Designing a minibinder against carbonic anhydrase

The target, carbonic anhydrase: MKKEFLTAINCMDGRVQEPVIQWLQEEYRKEYVDMITEPGPNLILAEGQPKSNVESIKSRVEISVNKHGSDLVAVVGHYDCAGNPAGKEKQLEDIKSAVDKVKDWDLDAEVIGLWVDKEWKVERVEL

The starting binder, 64 residues long: WDEFDRRFYWFAEWRLRQFGLSEQQARQEFERLRQEFRRQYGDRRDDEDRYKDFILEFLRRRYN

Modelled complex:
Amino acid sequence: MKKEFLTAINCMDGRVQEPVIQWLQEEYRKEYVDMITEPGPNLILAEGQPKSNVESIKSRVEISVNKHGSDLVAVVGHYDCAGNPAGKEKQLEDIKSAVDKVKDWDLDAEVIGLWVDKEWKVERVEL
Amino acid sequence: WDEFDRRFYWFAEWRLRQFGLSEQQARQEFERLRQEFRRQYGDRRDDEDRYKDFILEFLRRRYN
Repeated sequence: MKKEFLTAINCMDGRVQEPVIQWLQEEYRKEYVDMITEPGPNLILAEGQPKSNVESIKSRVEISVNKHGSDLVAVVGHYDCAGNPAGKEKQLEDIKSAVDKVKDWDLDAEVIGLWVDKEWKVERVEL
Repeated sequence: WDEFDRRFYWFAEWRLRQFGLSEQQARQEFERLRQEFRRQYGDRRDDEDRYKDFILEFLRRRYN
């Protein structure tokens, strides 16, 4: 199984696609990032609703991990997110809860949280 | 609706649409939600964390 892939559960916001891809590629030295997007996926996963979106995220993550061989799944939140209209502290809580939910999926992968700040710089969330 | 309400309308509308409501139905539902929030919390509509939590609970009660 090739180890060329990483997985990002990211917001659909166009401002955070390239920053997240670049950060993951540089940090883990892997070529490809499967991008799985929703509006505010940290909140969707933390809340567990809407259920259809949670199931779709899970299915796409399972493809990334089980078929592409990704060994890392990042859950991303970001500054000025329409899908999670809350300040940084509340969004970090949602990221942490979402990470715990993804870990319950029993994937053969590390699960991390990422935050994209108001300057579109990525930092790892301390869990 | 003011700027604060419009921000939360966009948040609520997406979720309501996932539950099957039309745009018109989502607008009507949000107006009911907005009135209930103001009745319960008065000026606290500017507290975005509380408004978000209220919207999520409102939706949970109706669209579990």

The site spans two stretches of the target. One includes P39, L43, I44, E47 and Q49 through N53; the other runs through the D80 to G87 loop and on to helical K90 and D94. From its first helix, the binder sets F8, F11, W14 and R15 against this surface, followed by Q18 and F19 in a loop. Its third helix supplies D49, K52, L56 and R60. All structures and binding effects here are computed, and none is measured.

Substitutions are always in the binder. Each trial builds on the current lead, the best design so far, and is judged against it.

1. Would F11→L/D49→S/K52→A leave the binder holding the target any differently from the starting design? Prediction: yes, more weakly. Binder F11 rests on target L43, G83 and P85, and binder D49 on target K90. Binder K52 hydrogen-bonds to target N84 and pairs with target D94. The variant cannot be placed reliably, so blaming the lost ring or charges is an inference.

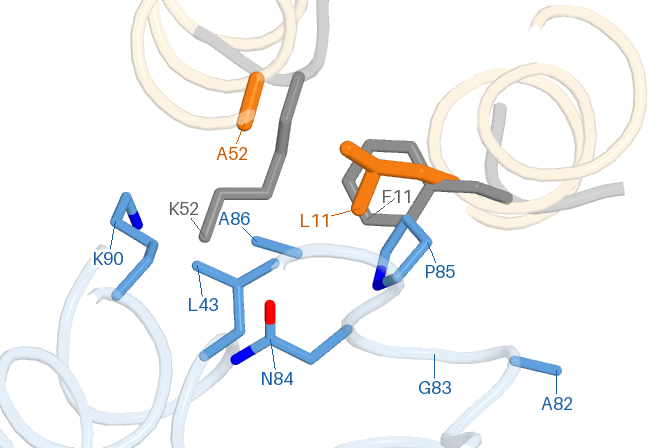
F11→L and K52→A near target L43, N84 and P85, with old side chains gray, new ones orange and target residues blue. Each close-up shows one of several predicted models, with close polar atoms joined by dashes; the description keeps to bonds found in a majority of the models.

2. Is the effect of F8→I/R15→K/Q18→H on affinity positive, negative, or null? Prediction: strongly negative. In the current lead, F8 leans on target P85, Q18 leans on target P50, and R15 hydrogen-bonds to the backbone of target Q49. Lysine keeps arginine's charge but may miss that bond, though no dependable pose is available to check.

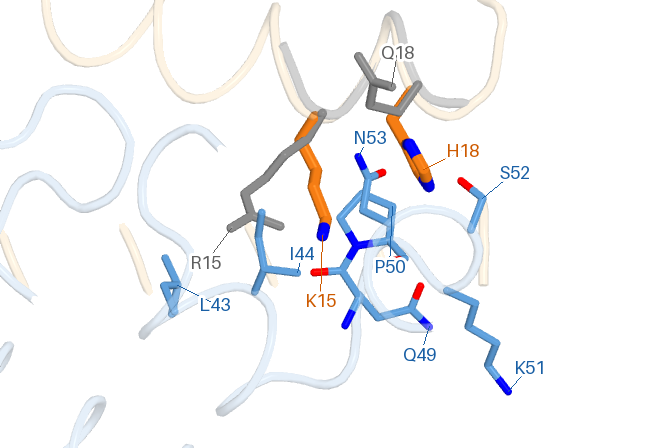
R15→K and Q18→H, laid onto the earlier pose, near target Q49 and P50.

3. If the binder carried R15→L/Q18→M/N64→V, would its binding get stronger? Prediction: no, it would weaken greatly. Three polar side chains near target Q49 and P50 turn nonpolar, and leucine cannot make the hydrogen bond of binder R15. That may contribute, but the new arrangement is uncertain. The starting design remains the current lead.

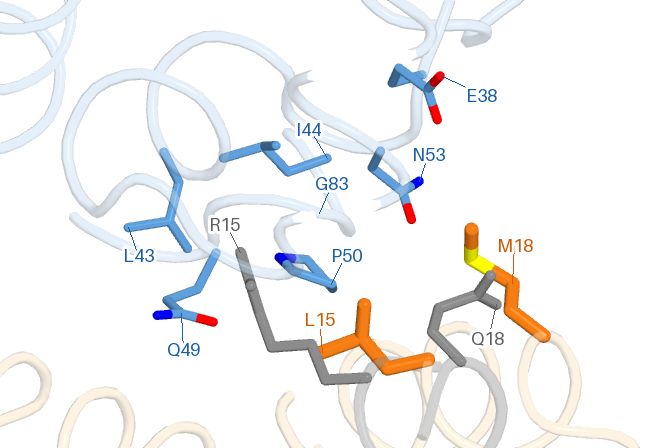
R15→L and Q18→M near target Q49, P50 and N53.

4. Would W14→Y/R15→M/K52→R change how tightly the binder binds? Prediction: yes, it binds more strongly. Binder Y14 covers less nonpolar surface than tryptophan but hydrogen-bonds to target E38 and N53. Binder M15 trades a backbone hydrogen bond for packing against target P50. Binder R52 keeps lysine's partners and also lies along target P85, A86 and K90, despite the like charge of K90. Binder D49 gains a hydrogen bond to the backbone of target G87. Any of these could help, and all three substitutions carry forward.

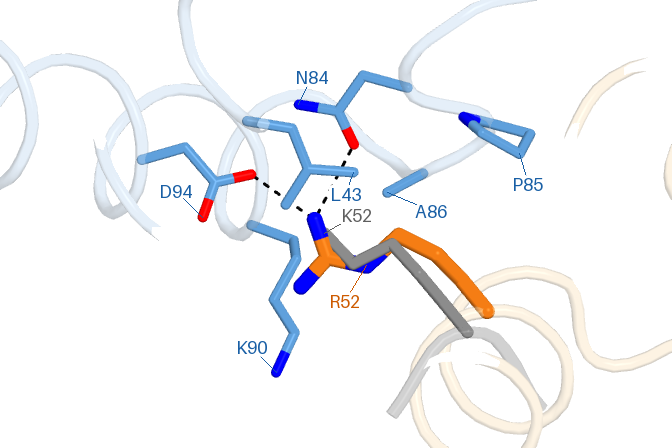
K52→R among target L43, N84, P85, A86, K90 and D94.

5. Is the effect of Y14→N/F19→N/E48→Q positive, negative, or null? Prediction: negative. Neither asparagine holds a steady contact where the rings meet target P39 and P50, and binder M15 also leaves P50. In the third helix, binder Q48 touches target P85 and A86 but lacks glutamate's hydrogen bond to the G87 backbone. Small polar side chains probably cover the prolines poorly.

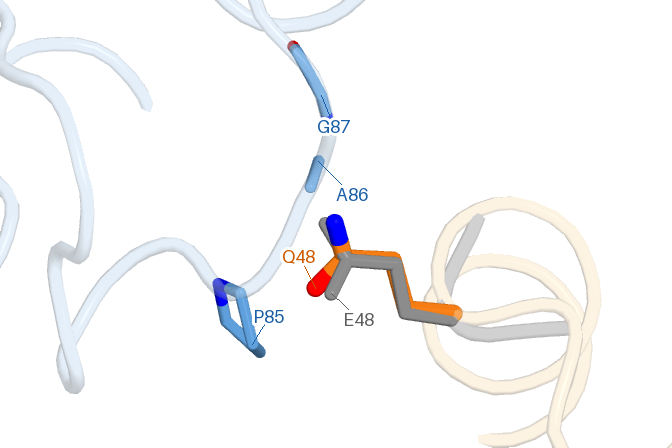
E48→Q beside target P85, A86 and G87.

6. With F54→Y/L56→E, would binding get stronger? Prediction: no, it would become far weaker. Binder L56 sits against target L43, an unwelcoming neighbour for a carboxylate, and target E47 could repel the new charge. Binder F54 has no steady target contact, so any effect there may act through the fold. Without a trustworthy pose, both ideas are conjecture.

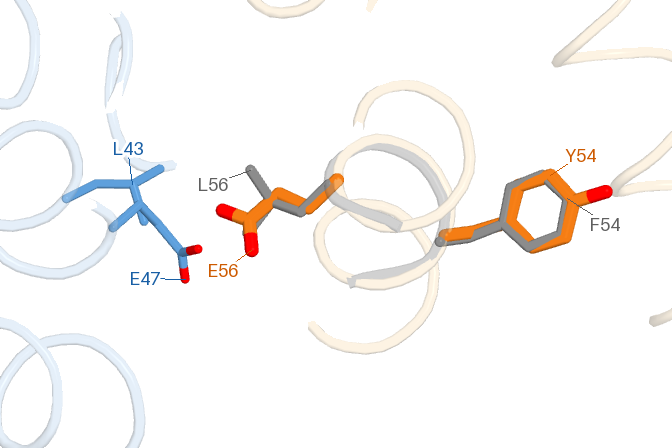
L56→E and F54→Y with target L43 and E47.

7. Would D49→S/R52→K/L56→M make the binder bind any differently? Prediction: yes, much more weakly. The three original residues hold the third helix against the target, at L43, N84 through G87, K90 and D94. The variant finds no convincing placement. Lysine may lack arginine's broad packing, but the starting design accommodates it, so the other substitutions may share the blame.

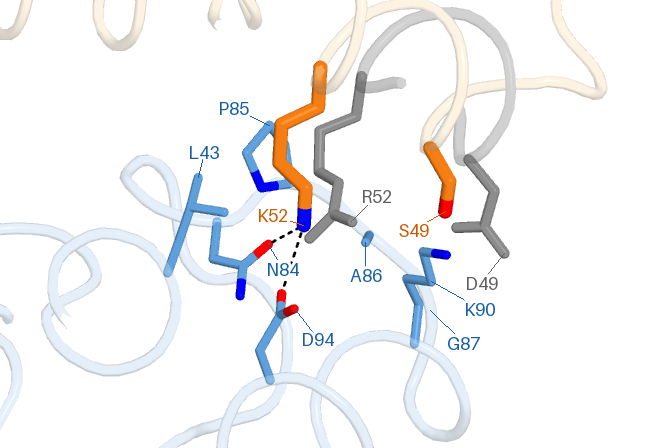
R52→K and D49→S near target N84, G87, K90 and D94.

8. Is the effect of Q18→D/F19→Y on affinity positive, negative, or null? Prediction: positive. Both loop residues give up packing against target P50. Binder D18 instead hydrogen-bonds to the backbone of target K51 and S52 and to the S52 side chain, while binder Y19 only grazes target Q49. A carboxylate suits the exposed amide groups at the start of a helix, which may explain the gain. Binder W10, M15 and R17 also gain contacts, as binder E48 loses its own. This becomes the current lead.

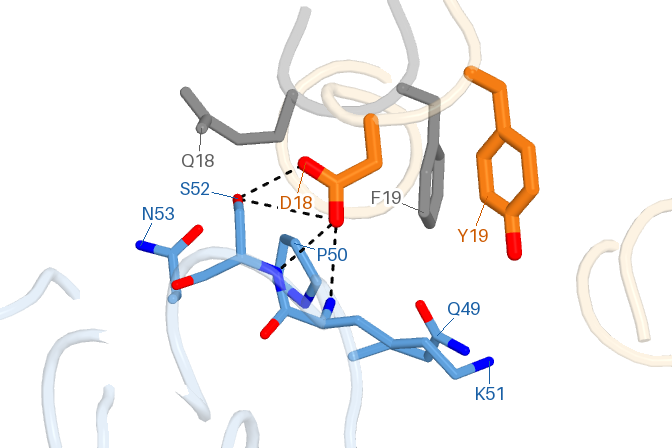
Q18→D and F19→Y beside target Q49 through N53.

9. If the binder carried D18→L/R60→K, would it bind more strongly? Prediction: no, binding would weaken sharply. Binder K60 preserves the salt bridge to target E47. Binder L18 settles against target P50 and N53 but forfeits aspartate's hydrogen bonds, and binder Y14 loses its bond to N53. Position 18 therefore looks the likelier cause.

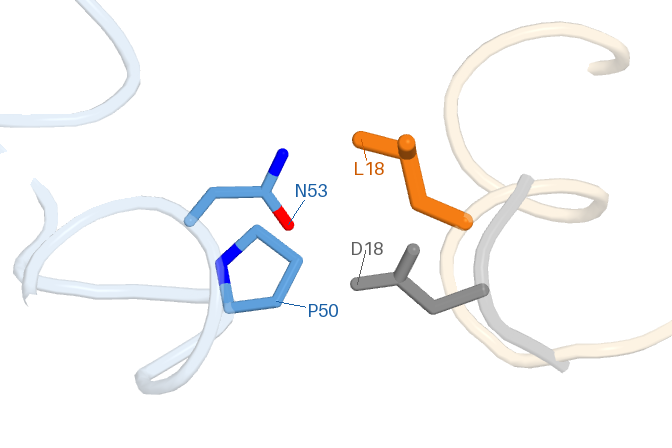
D18→L near target P50 and N53, with the old binder laid onto the new pose.

10. Would F8→R/Y14→F/A26→V leave binding any different? Prediction: yes, stronger. Binder F14 loses the hydrogen bond to target N53 but nestles among target P39, I44, P50 and N53. Binder R8 only brushes target P85, while its neighbour R7 gains a salt bridge to target D80. Position 26, in the second helix, makes no steady target contact either way. The credit cannot be divided, and all three join the current lead.

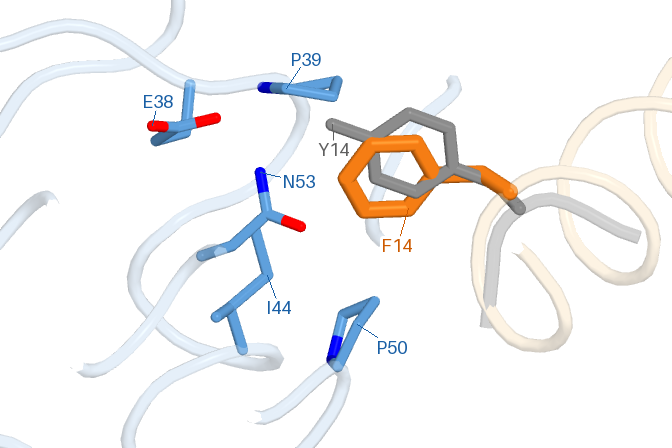
Y14→F among target E38, P39, I44, P50 and N53.

11. Is the effect of R7→M/F14→Y/D49→E positive, negative, or null? Prediction: strongly negative. Methionine cannot form a salt bridge with target D80, and glutamate may be too long to reproduce aspartate's bond to the target G87 backbone. Earlier leads carry Y14, so suspicion falls on the other two substitutions, although the variant's pose is unresolved.

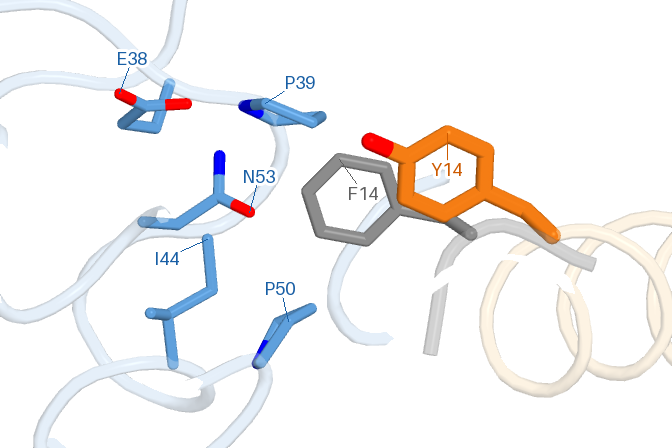
F14→Y, laid onto the earlier pose, near target E38, P39 and N53.

12. Would R7→F/R17→L/Y19→S strengthen binding? Prediction: no, it would weaken it greatly. Binder R7 pairs with target D80, and binder R17, in the loop, lies on target P50 and hydrogen-bonds to target N53. Nonpolar replacements cannot supply those polar links. They plausibly matter more than the faint touch of binder Y19 on target Q49, but no reliable structure emerges.

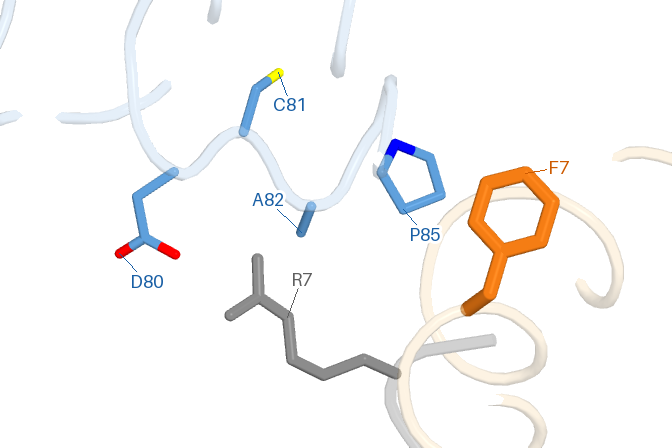
R7→F, laid onto the earlier pose, near target D80, C81, A82 and P85.

13. Would F14→Y/N64→Q bind any differently from the current lead? Prediction: no, essentially no differently. Binder Y14 gains hydrogen bonds to target E38 and N53 while giving up packing against I44 and P50, apparently an even trade. The binder's terminal Q64 rests on target Q49 without evident benefit. The current lead stands.

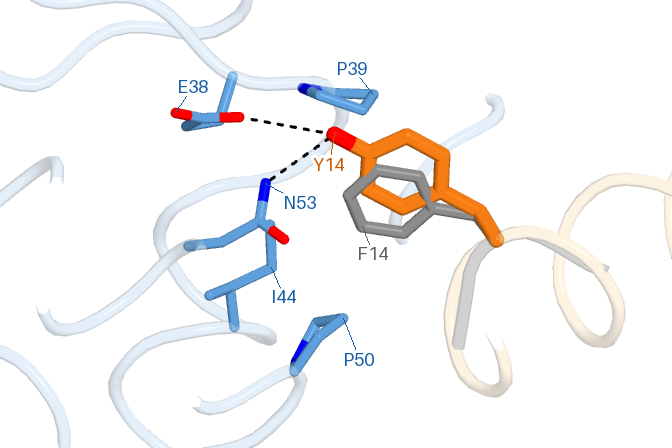
F14→Y among target E38, P39, I44, P50 and N53.

14. Is the effect of F14→R/E48→D/D49→G on affinity positive, negative, or null? Prediction: negative. Of the ring's partners, binder R14 keeps only target P39. In the current lead, E48 and D49 both hydrogen-bond to the target G87 backbone, whereas their shorter replacements merely skim that loop. A new backbone bond from binder D47 to target G87 seems too little compensation.

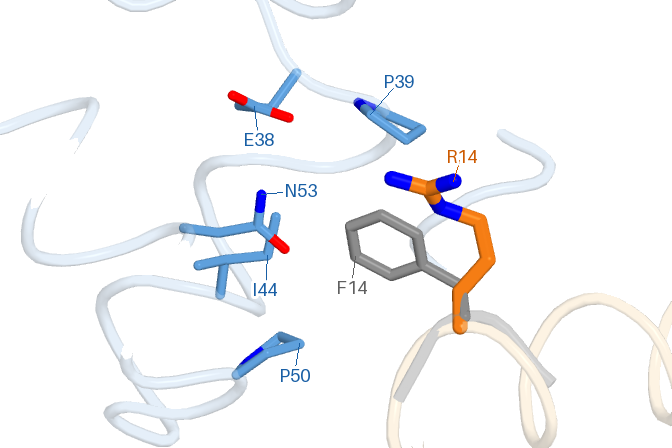
F14→R near target P39, I44, P50 and N53.

15. If the binder carried F11→A/F14→L/R17→V, would its binding get stronger? Prediction: no, it would be much weaker. All three side chains shrink, removing the rings that cover target L43, P85, P39 and I44, along with the hydrogen bond to target N53. Lost surface coverage is a reasonable inference, though the variant's position is unclear.

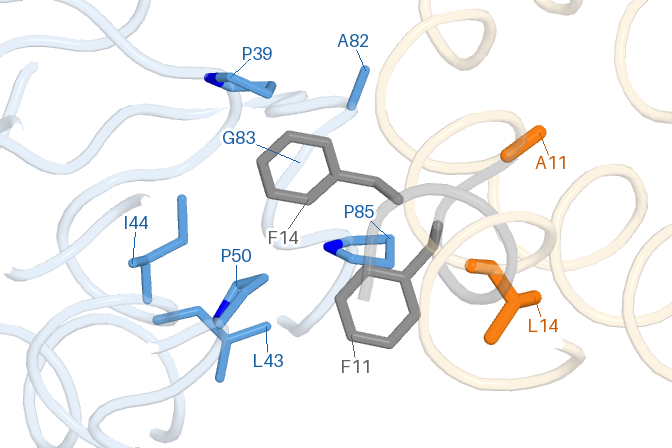
F14→L and F11→A near target P39, L43, I44 and P85.

16. Would F14→Y/E48→A alter the strength of binding? Prediction: no, it stays about the same. Tyrosine again exchanges some packing for hydrogen bonds to target E38 and N53. Binder A48 loses glutamate's hold on target A86 and G87, suggesting that this contact is dispensable here. Neither substitution is kept.

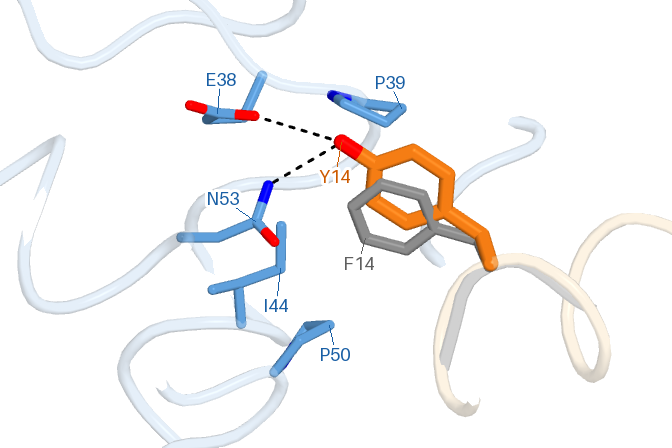
F14→Y beside target E38, P39 and N53.

17. Is the effect of D18→S/R52→L positive, negative, or null? Prediction: strongly negative. Serine lacks aspartate's charge and reach toward target K51 and S52, and leucine cannot bond to target N84 or pair with target D94. Two polar anchors are probably weakened at once, but no credible pose shows what takes their place.

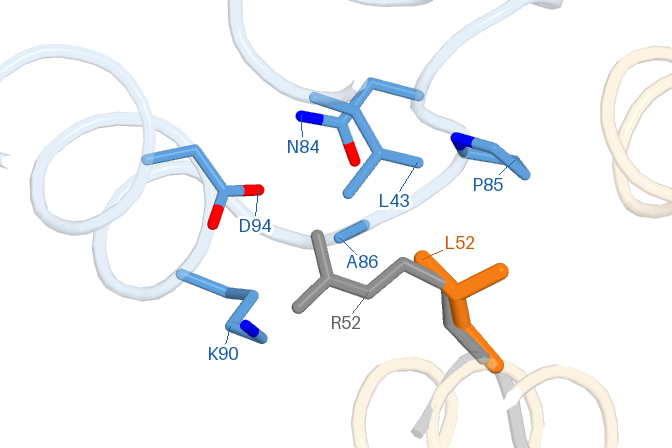
R52→L near target L43, N84, K90 and D94.

The best design overall comes from trial 10 and is predicted to bind far better than the start, with a confidently modelled interface. Its net substitutions are F8→R/W14→F/R15→M/Q18→D/F19→Y/A26→V/K52→R.

Its sequence: WDEFDRRRYWFAEFMLRDYGLSEQQVRQEFERLRQEFRRQYGDRRDDEDRYRDFILEFLRRRYN

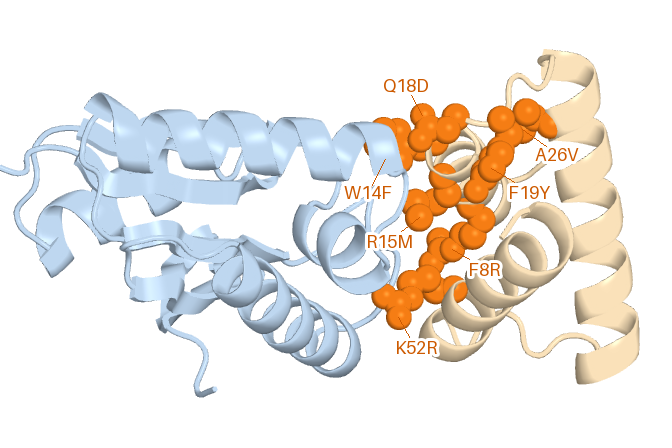
The final complex, with the target pale blue, the binder pale orange and side chains that differ from the start as orange spheres.

What does this target want from a binder? The predictions favor an aromatic centre on the first helix: F11 over target L43, G83 and P85, and phenylalanine or tyrosine at position 14 beside target P39. Binder M15 and L56 extend the nonpolar packing to target P50 and L43, respectively.

Around that centre they favor well-matched polar groups. Binder D18 meets target K51 and S52, binder D49 meets the target G87 backbone, and binder R52 reaches target N84 and D94. Arginines at binder positions 7, 17 and 60 engage target D80, N53 and E47, in that order. Binder positions 48 and 64 appear more forgiving.

The predictions disfavor shrinking the central rings, replacing the polar anchors with nonpolar side chains, and putting an acid at position 56. Because every trial combines substitutions, these preferences are inferred from patterns across trials.